Reading a Binder Interface on a KWG Repeat Protein

The most distinctive residue of this site is an arginine, the only charged side chain in a patch otherwise made of nonpolar and uncharged polar residues. The patch belongs to a KWG repeat protein from Brevibacillus, and the binder studied here is a minibinder of 92 residues. The structures and the effects on binding described below all come from computation, not experiment, and are best read as reasonable estimates.

Target sequence: MIKPQFDQANKFVNRIAKVMINGKVAYINEKGKVLLKTAYTEAGDFHQGLAWILSNGKVGYIDTKGKLVIKPRFEPDYGMDTSAGDFQSNGLAPALLNGKWGFINKKGVWVIKPQFAWVRSISPAGFAVVGVQ

Starting binder sequence: MTLEEIKDAYDKGFTYKDTIDALKASFPEFYLVDSKFDKDEDGTDILVYTFKNKDGKTIDFILPIKDGKLQPGVSYSDDSDDPLFFEIIKVN

Here is the predicted structure of the unmutated complex.
């Protein structure tokens, strides 16, 4: 069921939904209460307490209070997987730098340095399909 | 794990769950319809997973096995001439 009180509200992720208010990303609870308004025009849903944001052409991450936790420095994904940049249940996220993919932790530190041509989502058991050419 | 152990598991209906789960996470519109242990034309042991979507489109994921370990693989889709070269890694 969709209650159109905002520009767009599709689904809840961990009881928080991403919406657009006047062209900016905001987040609401299941009762439609605005939990966080941001100045970003592009951002992801919260996964594992973090959401990617796009700022000045680079990807960084905010917490649920809007605090910048990982400074914008990764490249946005123009490629294969629209869920790239979301933190997965194992606490890691795929990230793009210098045209190659790796995986970062919640502090933005590489667990696997950029080396793959492409990546897909990490399974619950921590396995990922990655492109080697 | 040895080749014999892998074959014995397959003969008893065991599947390689982590590999299947990684492929499902990566291709969520597809579902597994077949798995087999086989040999390629060079005699290399391979694991072949066939996935299908609701429109009947198929993808074959072919993973060589060496010393009991899955190697980088290749996939073939019935609607594309371009194979994808991939591997399945443990990220954490």
């Amino acid at each position: 069921m969709i209650k159109p009180q905002f520009d767009q509200a599709n689904k809840f992720v961990n009881r928080i939904a991403k919406v657009m208010i006047n062209g900016k990303v905001a987040y609401i609870n299941e009762k439609g209460k605005v939990l966080l308004k941001t100045a970003y025009t592009e951002a992801g849903d919260f996964h594992q307490g973090l959401a990617w944001i796009l700022s000045n052409g680079k990807v960084g991450y905010i917490d649920t209070k809007g605090k910048l936790v990982i400074k914008p420095r990764f490249e946005p994904d123009y490629g294969m997987d629209t869920s790239a940049g979301d933190f997965q249940s194992n606490g890691l996220a795929p990230a793009l730098l210098n045209g190659k993919w790796g995986f970062i932790n919640k502090k933005g530190v590489w667990v696997i340095k950029p080396q793959f041509a492409w990546v897909r989502s990490i399974s619950p058991a921590g396995f990922a399909v990655v492109g080697v050419q | 794990m040895t080749l014999e152990e892998i074959k014995d598991a397959y003969d008893k209906g065991f599947t390689y769950k982590d590999t299947i789960d990684a492929l499902k996470a990566s291709f969520p519109e597809f579902y597994l319809v077949d798995s087999k242990f086989d040999k390629d034309e060079d005699g290399t042991d391979i694991l072949v997973y066939t996935f299908k979507n609701k429109d009947g489109k198929t993808i074959d994921f072919i993973l060589p096995i060496k010393d009991g370990k899955l190697q980088p693989g290749v996939s073939y889709s019935d609607d594309s001439d371009d194979p994808l070269f991939f591997e399945i890694i443990k990220v954490n």

The arginine is the target's Arg120. Near it lie the target's Trp118, Phe127 and Val129, with Phe116 and Val130 further along the site. The starting binder met this surface with two elements. Its last strand, residues 85 to 91, paired backbone to backbone with the target's Gly126, Ala128, Val130 and Val132, while Phe86, Ile88, Ile89 and Val91 covered nonpolar target residues. Its second helix supplied Asp18 and Ala22 against Phe127, Ala25 against Ser123, and Ser26 against Arg120 and Val129. In each round below, replacements were made in the working design, the best found up to that point.

1. The first round tested Phe30Asp. Phe30 sat in a binder loop and had no lasting contact with the target. Once the Phe30Asp variant was considered, binding of the binder to the target was expected to increase relative to the starting design, and the replacement was carried forward. Asp30 did not touch the target either, so the contacts do not explain the gain. Possibly a charged residue simply suited this loop better than a nonpolar ring.

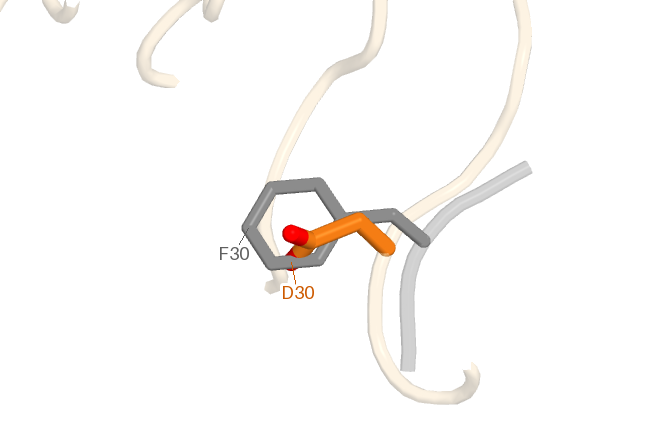
Phe30Asp, with the old side chain in gray and the new one in orange; the target's residues are blue in these views, but none lies close enough to be drawn here. Only one of the repeated predictions is pictured each time, with dashes for its possible hydrogen bonds; the text follows the consensus of the predictions, so the two can differ.

2. The second round combined Ser26Thr, Glu87Met and Lys90Ala. Ser26 had rested on Arg120 and Val129. Glu87 lay against Val132 and paired through its backbone with Val130. The Lys90 side chain hydrogen-bonded to the backbone of Ala125 and covered Phe127. In the triple variant, the bond with the target was predicted to be far weaker than in the working design, which stayed as it was. Thr26 kept only Arg120, Met87 kept both of Glu87's contacts, and Ala90 kept Phe127 but could not make the side-chain hydrogen bond. That lost bond may have contributed, though the three effects cannot be separated. New contacts from the binder's Met1 to Val111, Ile112 and Gln115 did not compensate.

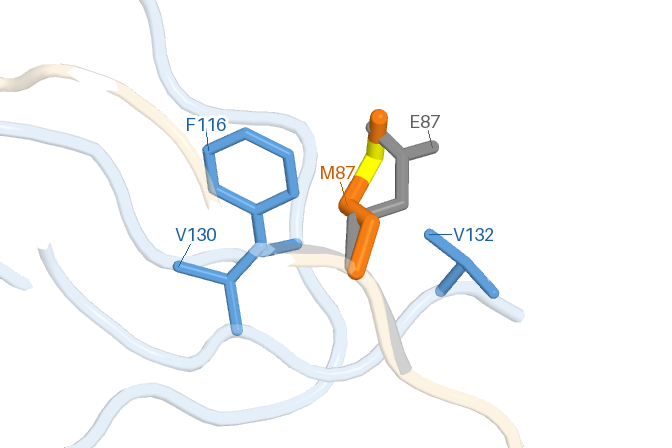
Glu87Met beside the target's Phe116, Val130 and Val132.

3. Phe85Thr was tested alone. Phe85, on the last strand, paired through its backbone with Val132 and lay against Gln133. Here is what Phe85Thr was predicted to do to this binder: it lowered affinity, and Phe85 was kept. Thr85 only grazed Trp118, Val130, Gly131 and Val132, and the backbone pairing was no longer seen. The likely reason is that a small, partly polar side chain covers less of the target than a phenyl ring.

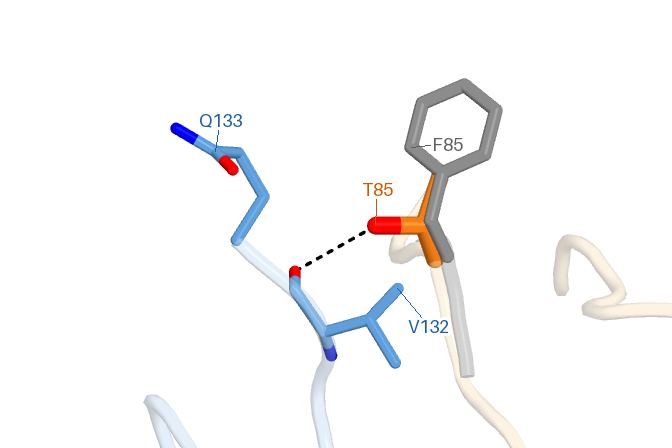
Phe85Thr beside the target's Val132 and Gln133.

4. The next set was Ala25Trp, Ser26Phe and Phe27Tyr, three neighbors at the end of the second helix and the start of the loop after it. Ala25 had touched Ser123, Ser26 had touched Arg120 and Val129, and Phe27 had lain on Arg120. Against the target, this set was predicted to make for a worse binder, so it was dropped. Trp25 reached Ser123 and Pro124, and Phe26 covered Trp118, Arg120 and Val129, but Tyr27 lost its hold on the target. The added aromatic contact did not bring a predicted gain, and the contacts alone do not say why.

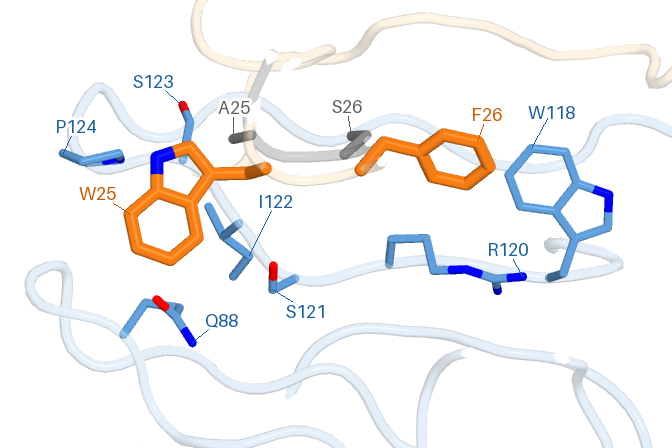
Ala25Trp and Ser26Phe among target residues that include Trp118, Arg120, Ser123 and Pro124.

5. Asp18Ile, Ser26Glu and Lys90Tyr came next. Asp18 had rested on Phe127, Ser26 on Arg120 and Val129, and Lys90 on Phe127, with its side chain bonded to the backbone of Ala125. Once this variant was considered, binding of the binder to the target was expected to decrease greatly relative to the working design, which remained in place. Ile18 still met Phe127. Glu26 formed a salt bridge with Arg120 but left Val129, and Tyr90 covered Gly126 and Phe127 without the hydrogen bond. Phe27 also came away from Arg120. Matching the arginine's charge evidently did not offset the rest of the set, in which the loss of the lysine's bond may have played a part.

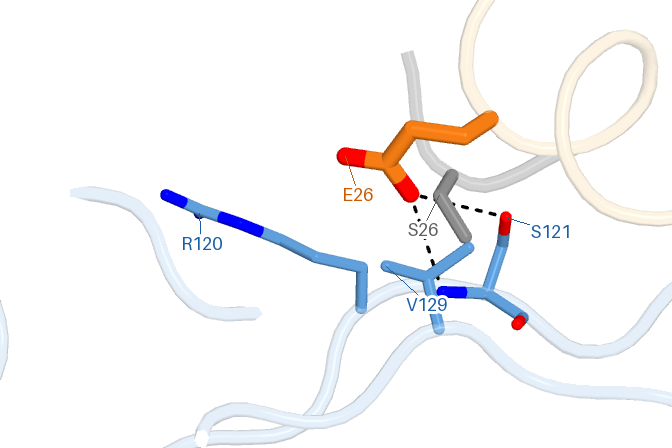
Ser26Glu beside the target's Arg120, Ser121 and Val129.

6. This round joined Phe14Leu, Glu87Ala and Ile88Leu. Phe14, in a loop, and Ile88, on the last strand, both lay against Phe127, while Glu87 touched Val132 and paired with Val130. In the triple variant, the bond with the target was predicted to be weaker than in the working design, and none of the three was kept. Leu14 held Phe127, and Ala87 held the backbone pairing but gave up Val132. Leu88 moved from Phe127 to Val129, a shift that may have cost something, though the set does not isolate it.

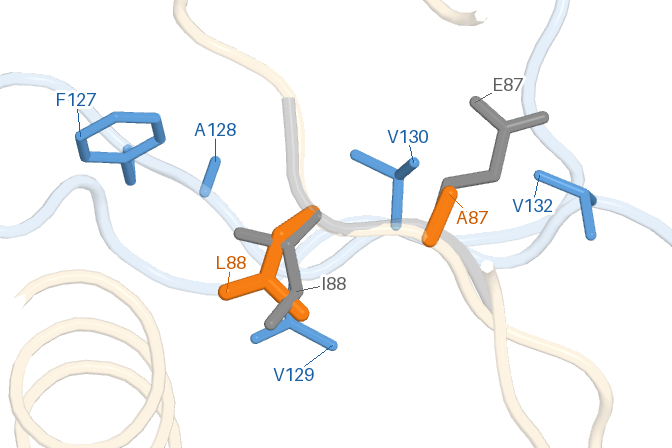
Glu87Ala and Ile88Leu beside the target's Phe127, Val129, Val130 and Val132.

7. Ala25Leu was tested alone. In the working design, Ala25 touched only Ser123. Here is what Ala25Leu was predicted to do to this binder: it raised affinity, and Leu25 joined the working design. The new side chain lay against both Ser121 and Ser123. Lys90 also gained contact with Gly126, while Phe27 lost Arg120. The likely reason is size, since leucine can cover more of the surface than alanine.

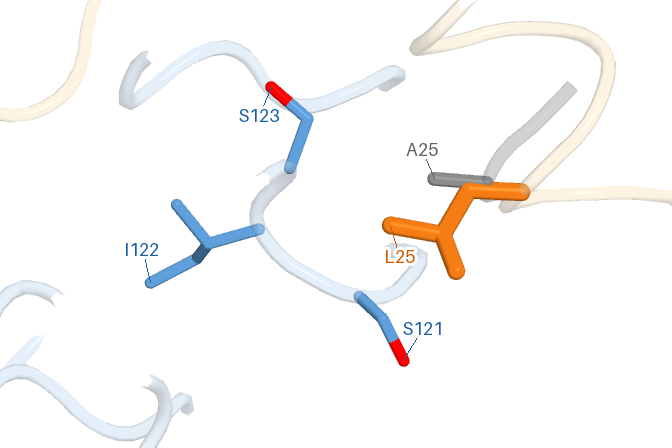
Ala25Leu beside the target's Ser121, Ile122 and Ser123.

8. Asp8Asn, Asp11Val and Glu87Ala were made together. Asp8, on the first helix, and Asp11, in a loop, had no lasting target contact, while Glu87 touched Val132 and paired with Val130. Against the target, this set was predicted to make for a better binder, and all three replacements were carried forward. Asn8 and Val11 still touched nothing, and Ala87 kept only the backbone pairing. Phe14 gained Phe127 as Ala22 lost it. These contacts do not account for the gain. All three replacements removed a negative charge, which may matter, but no one of them can be given the credit.

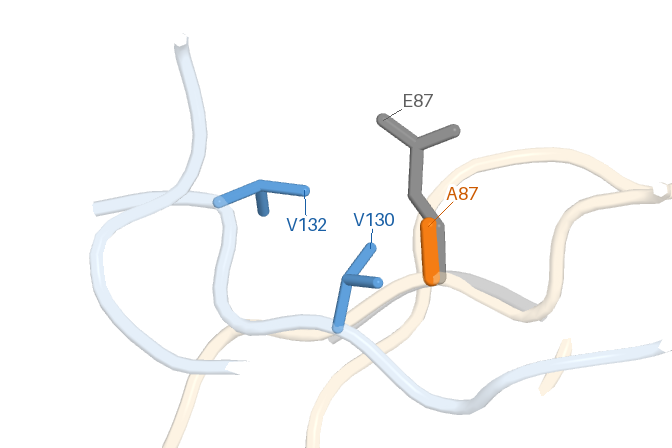
Glu87Ala beside the target's Val130 and Val132.

9. Ala22Leu, Phe86Ser and Ile89Tyr followed. Ala22 grazed Phe127 and Val129, and Phe86 lay on Trp118 and Val129. Ile89 covered Phe116, Ala128 and Val130 and paired with Ala128. Once this variant was considered, binding of the binder to the target was expected to decrease greatly relative to the working design, which stood unchanged. Leu22 gained broad contact, from Ser123 to Val129. Ser86 kept Trp118 but lost Val129, and Tyr89 took up Ile112 in place of its side-chain contact with Ala128. Contacts from Asp18, Lys90 and Val91 also disappeared. Swapping a large nonpolar ring for a small polar group at position 86 is one plausible cause among several.

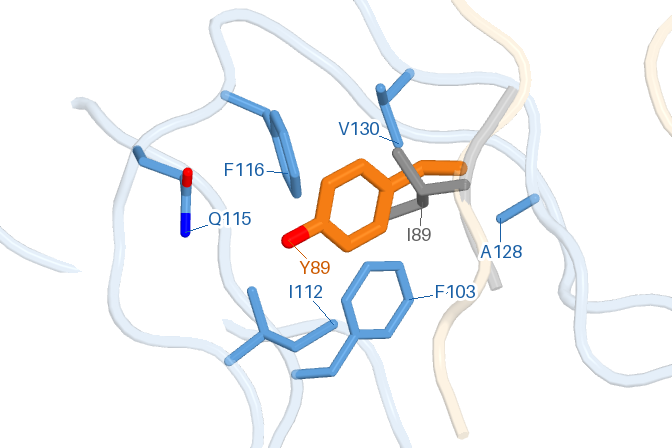
Ile89Tyr among target residues that include Ile112, Phe116, Ala128 and Val130.

10. Gly13Glu, Phe85Asn and Ile88Leu were combined next. Gly13 grazed Phe127, Phe85 paired with Val132 and covered Gln133, and Ile88 lay on Phe127. In this variant, the bond with the target was predicted to be far weaker than in the working design, and the set was dropped. Glu13 and Leu88 kept their predecessors' contact with Phe127, but Asn85 only skimmed residues 130 to 133 and Trp118. The backbone bond from Ser26 to Arg120 was lost too. As with Thr85, a smaller, polar side chain probably covered the target poorly.

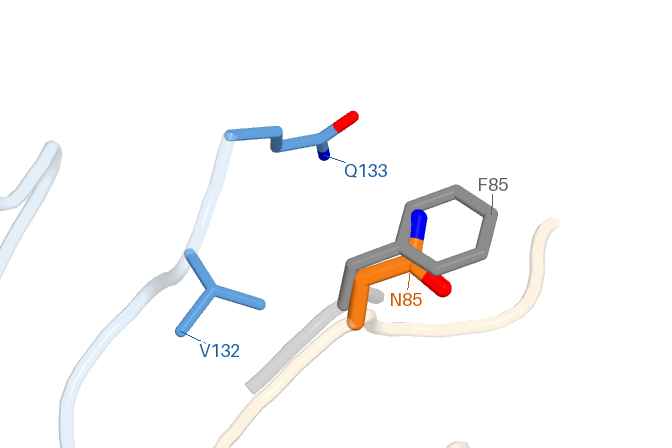
Phe85Asn beside the target's Val132 and Gln133.

11. Leu23Lys, Phe27Leu and Phe85Ala formed the next set. Leu23 grazed Val129, Phe27 grazed Trp118, Arg120 and Val129, and Phe85 held Val132 and Gln133. Here is what the set was predicted to do to this binder: it lowered affinity greatly, and the working design was retained. The model could not place the changed residues reliably against the target, so no new contacts can be described. The loss of two aromatic rings is a reasonable suspect, but the set leaves the cause open.

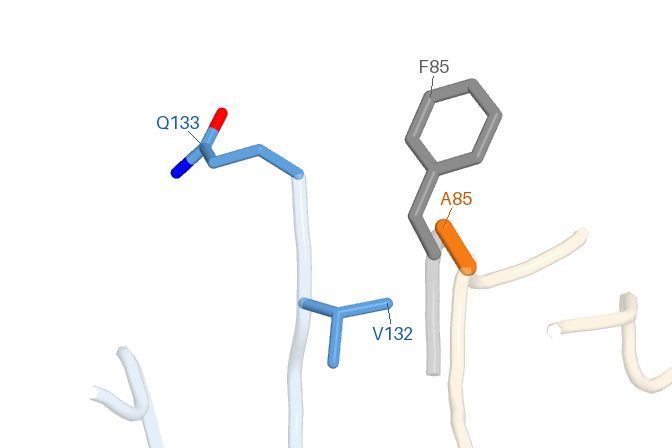
Phe85Ala beside the target's Val132 and Gln133.

12. Leu23Phe, Leu25Tyr and Phe85Tyr put an aromatic ring at all three positions. Leu23 had grazed Val129, Leu25 had covered Ser121 and Ser123, and Phe85 had held Val132 and Gln133. Against the target, the set was predicted to make for a worse binder, and it was not adopted. Phe23 settled on Val129, Tyr25 exchanged Ser121 for Pro124, and Tyr85 kept both old contacts. The Ser26 side chain gained a bond to the backbone of Val129, but the backbone bonds from Ser26 to Arg120 and from Val91 to Asn90 were lost. Those losses may have outweighed the gains.

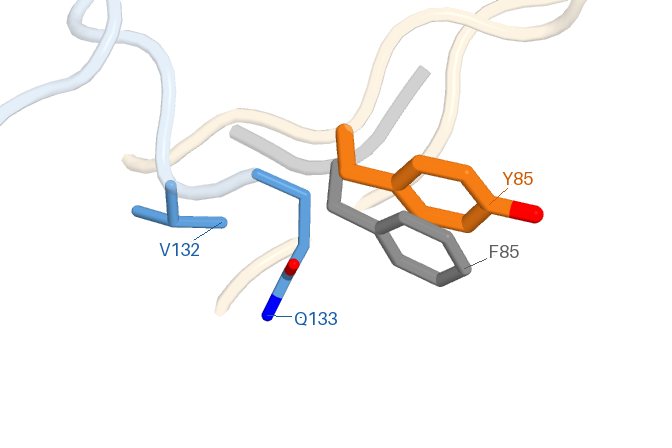
Phe85Tyr beside the target's Val132 and Gln133.

13. Ala87Leu was tested alone. Ala87 met the target only through its backbone pairing with Val130. Once the Ala87Leu variant was considered, binding of the binder to the target was expected to decrease relative to the working design, so Ala87 stayed. Leu87 kept the pairing and added contact with Val130 and Val132. More contact did not mean a better prediction here; perhaps the bulk was poorly accommodated.

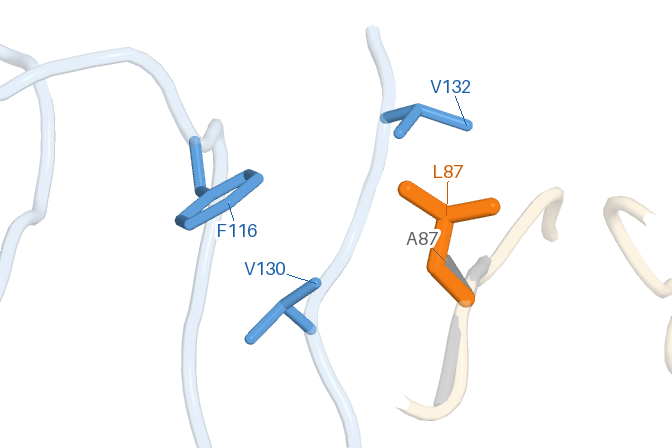
Ala87Leu beside the target's Phe116, Val130 and Val132.

14. Phe14Tyr, Ile89Phe and Lys90Arg came together. Phe14 lay on Phe127, Ile89 covered Phe116, Ala128 and Val130, and Lys90 covered Gly126 and Phe127. In this variant, the bond with the target was predicted to be far weaker than in the working design, which was left alone. Tyr14 lost the target, Phe89 took Ile112 but gave up its side-chain contact with Ala128, and Arg90 kept only Phe127. Val91 lost its contacts with Asn90 and Ile112. A flat ring at position 89 may fit less well than compact isoleucine, although the set does not prove it.

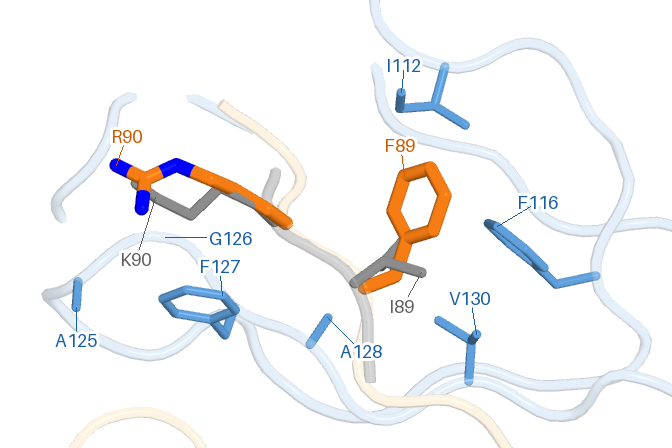
Ile89Phe and Lys90Arg among target residues that include Ile112, Phe116, Gly126, Phe127 and Ala128.

15. Ile88His was tested alone. Ile88 lay against Phe127. Here is what Ile88His was predicted to do to this binder: it lowered affinity greatly, and Ile88 was kept. His88 touched Val129 instead of Phe127. The likely reason is polarity, since histidine is a poorer partner than isoleucine for a nonpolar surface.

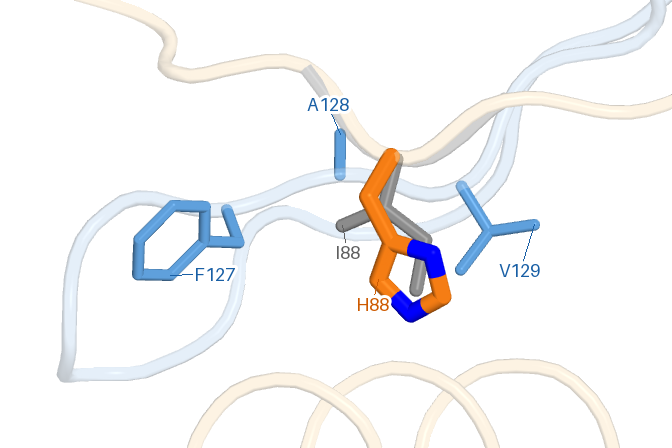
Ile88His beside the target's Phe127, Ala128 and Val129.

16. Lys90Asp was also tested alone. Lys90 covered Gly126 and Phe127. Against the target, Lys90Asp was predicted to make for a worse binder, and Lys90 remained. Asp90 kept Phe127 but not Gly126. Val91 picked up Gly126 while losing its backbone bond to Asn90, and the Asn92 side chain bonded to the backbone of Ala125. The shorter side chain, with its charge reversed, probably served this spot less well.

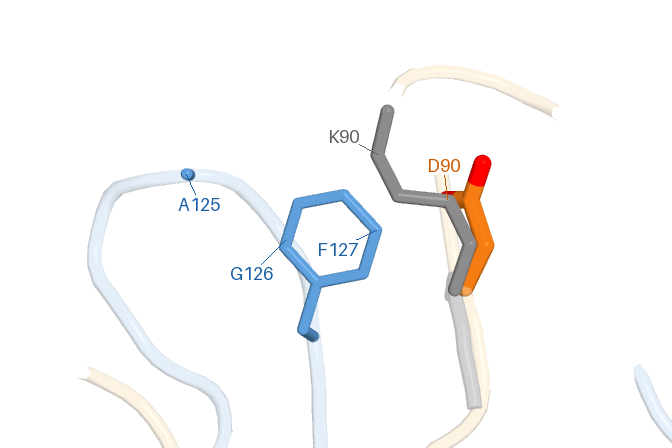
Lys90Asp beside the target's Ala125, Gly126 and Phe127.

The best design overall was therefore the one reached in round 8, carrying Phe30Asp, Ala25Leu, Asp8Asn, Asp11Val and Glu87Ala. It was predicted to bind far better than the starting design.

Final binder sequence: MTLEEIKNAYVKGFTYKDTIDALKLSFPEDYLVDSKFDKDEDGTDILVYTFKNKDGKTIDFILPIKDGKLQPGVSYSDDSDDPLFFAIIKVN

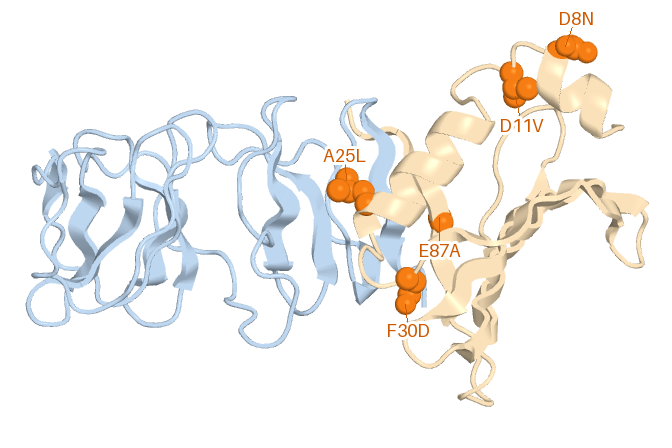
The whole final complex, with the target in pale blue, the binder in pale orange and the side chains that differ from the start as orange spheres.

What this target wants, as far as the predictions show, is a binder strand that pairs with its residues 126 to 132 and presents nonpolar side chains. At position 85 they favor phenylalanine: threonine alone was worse, and asparagine, alanine and tyrosine all sat in losing sets. At 88 they favor isoleucine over histidine clearly, and over leucine only tentatively. Isoleucine at 89 and phenylalanine at 86 are also favored, but their alternatives were tested only in groups. Position 90 favors lysine, with aspartate the one clean comparison. Position 87 favors a small residue, since leucine was worse than alanine, though alanine's advantage over glutamate was never isolated.

On the helix, leucine at 25 is favored over alanine, while the larger aromatic rings there appeared only in losing sets. Serine at 26, beside Arg120, outlasted threonine, phenylalanine and glutamate, again only in combinations, so a salt bridge to that arginine should not be assumed to help. Away from the interface, aspartate was favored over phenylalanine at 30. The predictions advise against polar replacements on the nonpolar face of the strand, and against treating added contact as proof of improvement.